Side-chain substitutions in a nanobody modelled against a bacterial DUF222 domain-containing protein

The target was a DUF222 domain-containing protein from bacteria, or possibly one domain of it: MSQTAPVAPSTDSVRAWYDQALVEDAMVYDITREAATVLSSLLLTRMSEATDDGAREHWAARRRLVKQQTKALDPADRAGLIAQQQAWVHEAQALTDLPLT

The starting nanobody, numbered sequentially rather than by an antibody scheme, was: QVQLVESGGGLVQPGGSLRLSCAASGFLVDLLALNWVRQPPGKGLEWVSAITGFGGRAYYADSVEGRFTIIRDNDKKMVYLQMTSLKTEDTAVYYCARVAGFDTSLDSYLFDPEGQGTQVTVSS

All effects on binding described here, like the structures behind them, were predicted by a model and not measured in a laboratory.

1. The first design carried A33T, and predicted affinity increased greatly. Ala33 of the binder had been hydrogen bonded to target Glu34 through its backbone alone. Threonine kept that bond and also reached Glu34 with its side chain. A small hydroxyl-bearing residue suits a neighbouring carboxylate, which probably explained much of the gain, although the binder also shifted on the target. This variant became the working design.

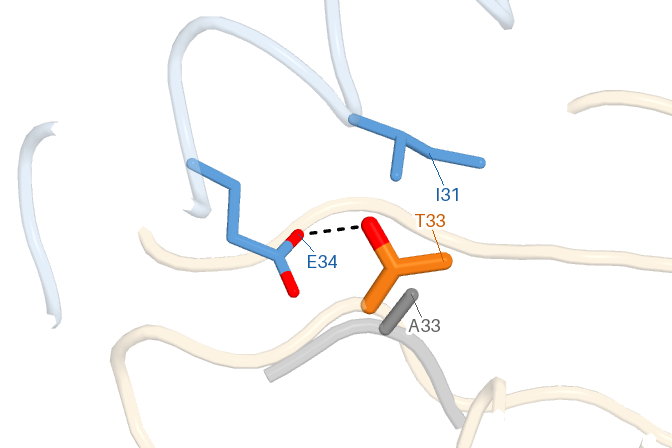
The A33T substitution beside target Ile31 and Glu34, with the old side chain in gray, the new one in orange and target residues in blue. In every panel, a dashed line is a polar contact in that particular model; some don't hold up in repeat predictions, and the text doesn't count them.

2. With F102Y, predicted binding was essentially unchanged. Like the phenylalanine, Tyr102 rested against target Ile82 and made a backbone hydrogen bond to target Gln86, so the added hydroxyl appeared to offer nothing beyond the shared ring. The pose moved, and binder Tyr59 lost its contact with target Glu24, at no evident net cost. The substitution was not kept.

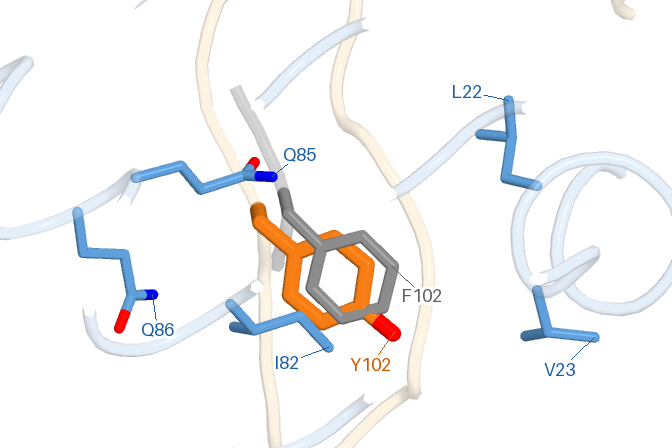
F102Y among target residues Leu22, Val23, Ile82, Gln85 and Gln86.

3. The substitution L106Y left predicted affinity about where it had been. The backbone of Leu106 had formed a hydrogen bond with target Gln20, whereas Tyr106 only grazed target Tyr18. The larger aromatic side chain apparently found no surface to settle on, and the bond to Gln20 seemed dispensable. The working design retained leucine.

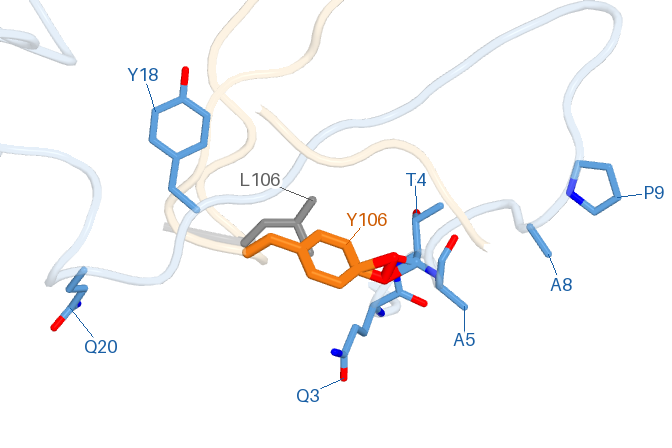
L106Y with nearby target residues, including Pro9, Tyr18 and Gln20.

4. The next design introduced D103M, and predicted binding was sharply reduced. Binder Asp103 had made no persistent contact with the target, yet the methionine variant could not be placed with confidence. The contacts therefore did not explain the loss. One possibility was that the aspartate helped to shape the long binding loop that presented the adjacent Phe102. Aspartate was retained.

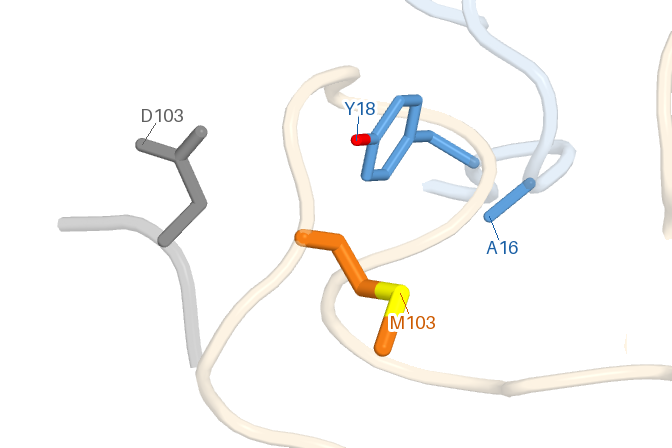
D103M laid onto the pose of the working design, near target Ala16 and Tyr18.

5. For L31K, the predicted effect was neutral. Leu31 had lain against target Thr37 and Val38, while the lysine made only glancing contact with target Glu34. Elsewhere, binder Leu32 gained packing against Glu34, and binder Thr52 gained a hydrogen bond to target Asp30. These additions may have offset the lost hydrophobic contact, but with no net benefit the working design stayed as it was.

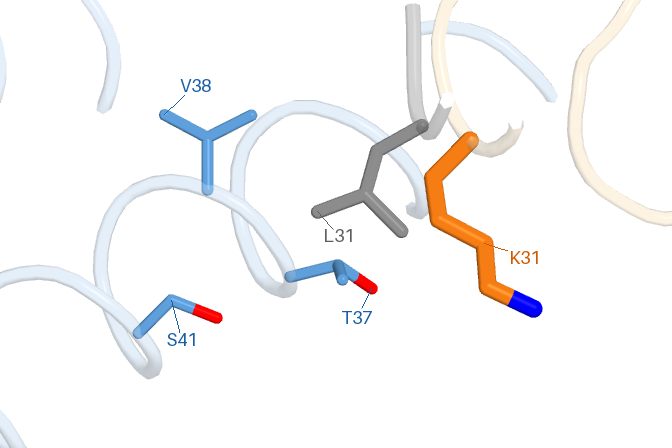
L31K alongside Thr37, Val38 and Ser41 of the target.

6. Predicted affinity was about the same with L106R. The backbone hydrogen bond from Leu106 to target Gln20 disappeared, and the arginine found no lasting partner. Since aliphatic, aromatic and positively charged side chains all fared alike here, the position probably contributed little to the interface. Arginine was not adopted.

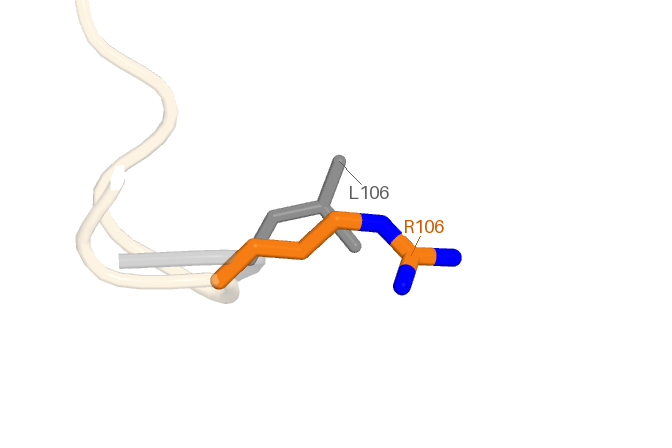
L106R with the earlier binder laid onto the new pose, and no target residue close enough to be drawn.

7. Combining two substitutions as F102Y/D107S produced no appreciable change in predicted binding. Tyr102 again preserved the contacts with target Ile82 and Gln86. Ser107 settled against target Gln20, where Asp107 had lacked a stable contact, and binder Glu46 came to lie against target Trp17. As F102Y had been neutral alone, the serine and the new contacts seemed to add little. Neither substitution was carried forward.

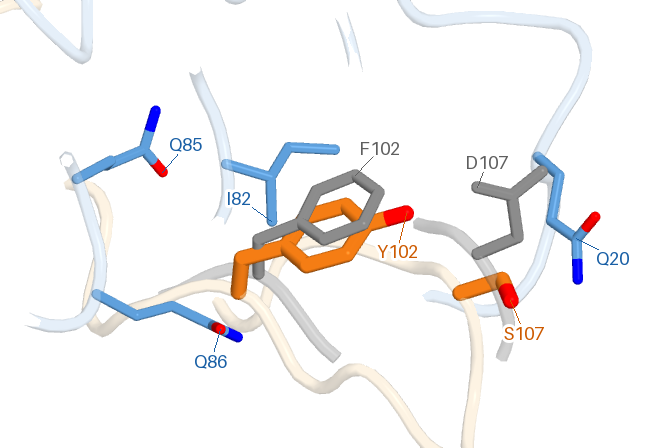
F102Y/D107S with target Gln20, Ile82, Gln85 and Gln86.

8. The F102T design had far lower predicted affinity. Phe102 had supplied packing against target Ile82 and a backbone hydrogen bond to target Gln86, but with threonine no reliable arrangement of the complex emerged. A short, branched, polar side chain presumably could not cover the hydrophobic surface reached by phenylalanine or tyrosine, and it may also have altered the local backbone. Phenylalanine stayed in place.

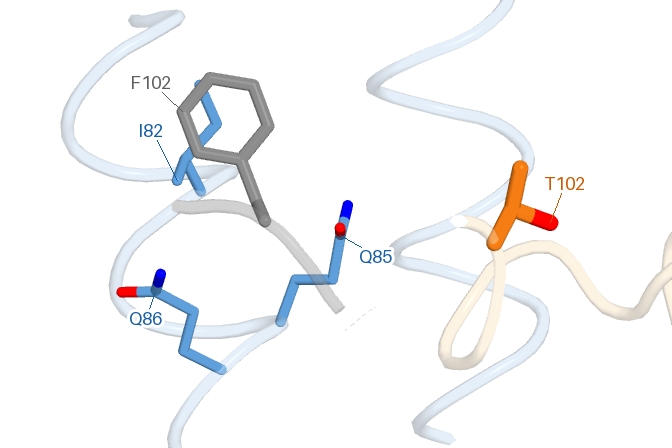
F102T superimposed on the pose of the working design, beside target Ile82, Gln85 and Gln86.

9. When L28D was introduced, predicted affinity decreased. Leu28 had sat against Ser41 and Leu42 on a target helix, and Asp28 maintained no contact with the target. A carboxylate is costly to remove from water and was probably a poor match for this partly hydrophobic patch. A new salt bridge between binder Asp112 and target Arg15 did not make up the difference, and the design was set aside.

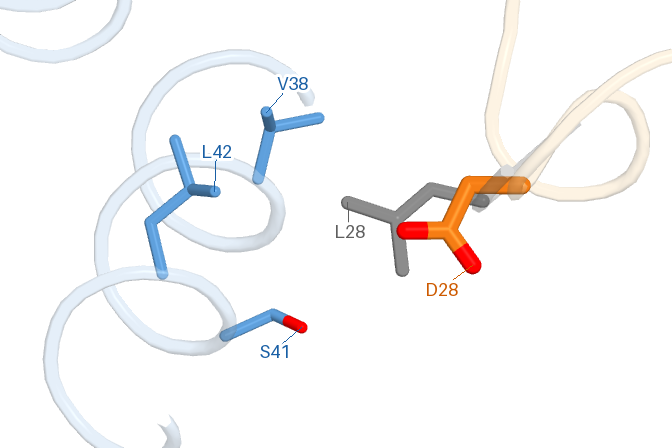
L28D near target Val38, Ser41 and Leu42.

10. The predicted effect of T33H/Y59K was strongly negative. In the working design, Thr33 was hydrogen bonded to target Glu34, while Tyr59 lay across target Glu24, Ala26 and Met27 and formed a hydrogen bond with Asp30. The variant had no trustworthy pose. Histidine may have been too bulky, or lysine may have failed to replace the ring despite the acidic surroundings, but their effects could not be separated. Both were discarded.

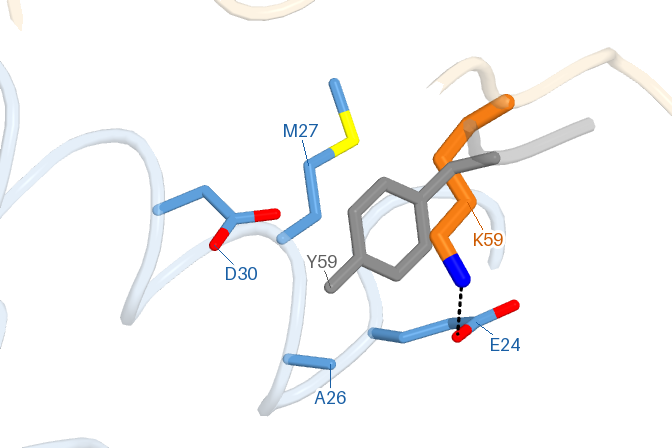
The Y59K substitution with target Glu24, Ala26, Met27 and Asp30.

11. Another pair, L31W/Y109R, greatly reduced predicted binding. Leu31 had contacted target Thr37 and Val38, and Tyr109 had nestled against target Val23, Ile31 and Gln85, with a hydrogen bond to the glutamine. The placement of the new variant was too uncertain to assign contacts. A charge in the largely hydrophobic site of Tyr109 was a plausible cause, although the earlier tolerance of lysine at binder position 31 did not show that tryptophan would fit there. The pair was not kept.

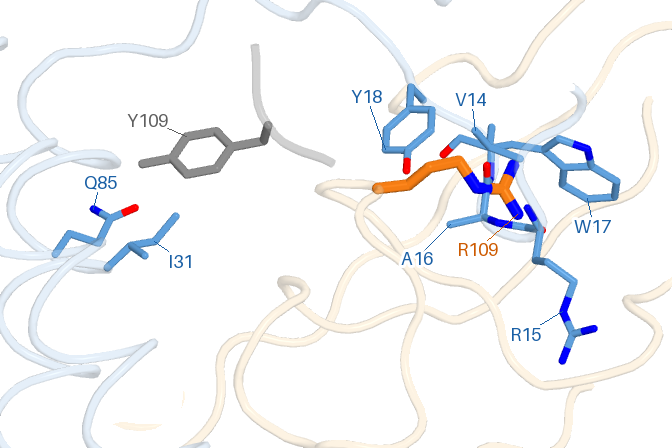
Y109R laid onto the pose of the working design, with target residues including Arg15, Trp17, Ile31 and Gln85.

12. Predicted affinity was lower with Y59I. Isoleucine still touched target Met27, but it lost the tyrosine's contacts with target Glu24 and Ala26 and the hydrogen bond to Asp30. The binder shifted, bringing its Thr52 against target Met27 and its Phe54 against target Arg33, without recovering the loss. Hydrophobicity alone thus seemed insufficient where tyrosine offered both a broad ring and a hydroxyl, and Tyr59 was retained.

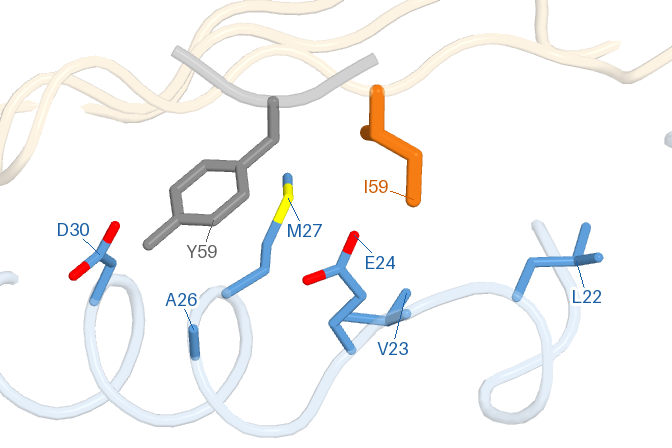
Y59I among target residues including Glu24, Ala26, Met27 and Asp30.

13. In the F102M design, predicted binding was reduced. Methionine kept the packing against target Ile82, but the backbone hydrogen bond to target Gln86 was lost, and a new contact between binder Leu32 and target Glu34 did not compensate. Phenylalanine and tyrosine had fared alike here, with methionine behind them and threonine far behind. This order suggested that hydrophobic bulk served Ile82, while a rigid ring also helped to hold the backbone near Gln86. The working design kept Phe102.

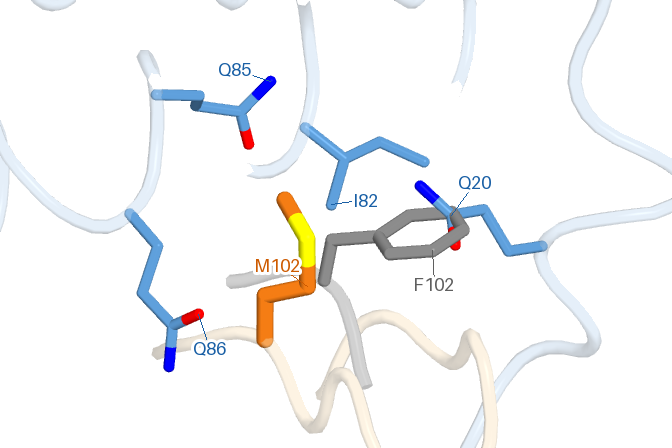
F102M beside Gln20, Ile82, Gln85 and Gln86 of the target.

14. R57Y had a negative predicted effect. Arg57 had lain against target Asp30 and formed a salt bridge with it, whereas the tyrosine scarcely reached that residue. Binder Tyr59 also lost its contact with target Glu24. The likeliest explanation was the removal of a complementary charge from an acidic stretch of the target, and arginine was kept.

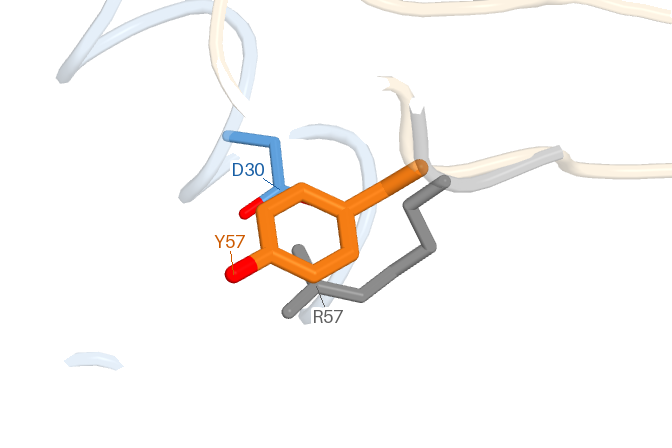
R57Y shown with target Asp30.

15. With F27L, predicted affinity increased. Phe27 had only brushed target Leu42 and Thr45, and Leu27 made similarly faint contact with Leu42 alone, so the contacts did not account for the gain. The smaller side chain may have suited the conformation of the binder loop carrying Leu28 and Leu31. This variant, which also contained A33T, became the working design.

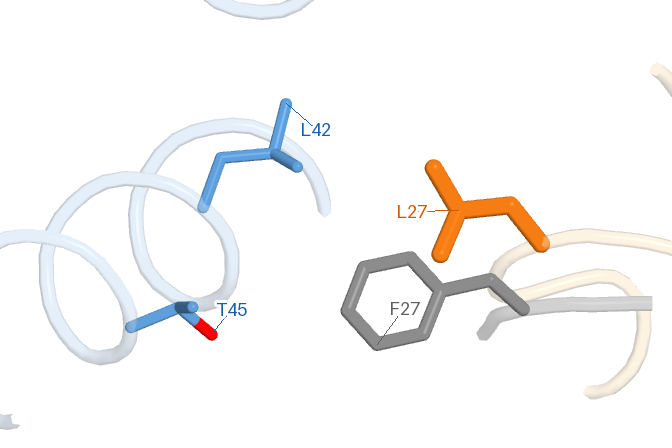
F27L near target Leu42 and Thr45.

16. Adding F54E/V99I improved predicted binding. Phe54 had held no consistent contact in the working design, and Glu54 lightly touched target Thr37. Ile99 packed against target Ile31, which Val99 had only just reached, as might be expected from an extra methyl group. The pose also shifted, and binder Tyr59 gained a hydrogen bond to the backbone of target Met27. Closer hydrophobic packing and a more polar residue at the rim were both plausible contributors, but neither substitution was tested alone. Both were carried forward.

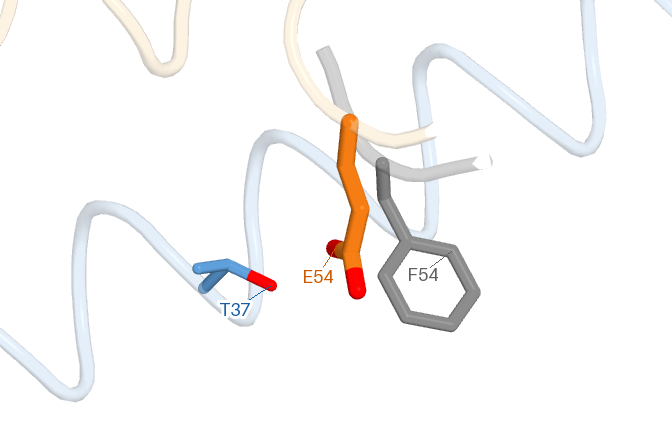
The F54E substitution beside target Thr37.

The best design overall combined F27L/A33T/F54E/V99I. It had a confidently modelled interface and far higher predicted affinity than the starting nanobody, and its sequence was: QVQLVESGGGLVQPGGSLRLSCAASGLLVDLLTLNWVRQPPGKGLEWVSAITGEGGRAYYADSVEGRFTIIRDNDKKMVYLQMTSLKTEDTAVYYCARIAGFDTSLDSYLFDPEGQGTQVTVSS

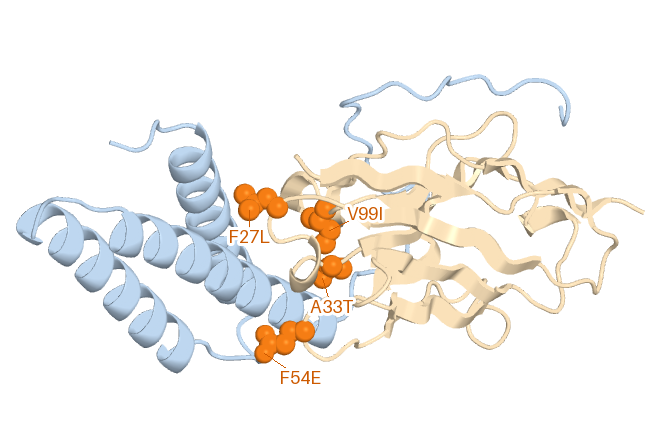
The whole final complex, with the target in pale blue, the binder in pale orange and the side chains that differ from the start as orange spheres.

Taken together, the predictions favored a binder that met the target's acidic helical surface with hydrogen bond donors and a well-placed positive charge. Threonine at binder position 33, facing target Glu34, gave the largest gain. Arginine at 57 paired with target Asp30, and tyrosine at 59 bonded to the same aspartate while covering target Glu24, Ala26 and Met27.

Around these polar contacts, the predictions favored hydrophobic side chains: an aromatic ring at binder position 102 against target Ile82, and leucine at 28 against target Ser41 and Leu42. Binder Tyr109 and Ile99, both against target Ile31, fitted this pattern, although they, like Glu54, were assessed only in paired substitutions. Leucine was preferred to phenylalanine at binder position 27, and aspartate strongly to methionine at 103, for reasons the contacts did not reveal. Position 106 tolerated both replacements tried, and position 31 accepted lysine. The changes to avoid, by these predictions, were removing the ring at 59 or 102, removing the charge at 57 or 103, and placing an acidic side chain at 28.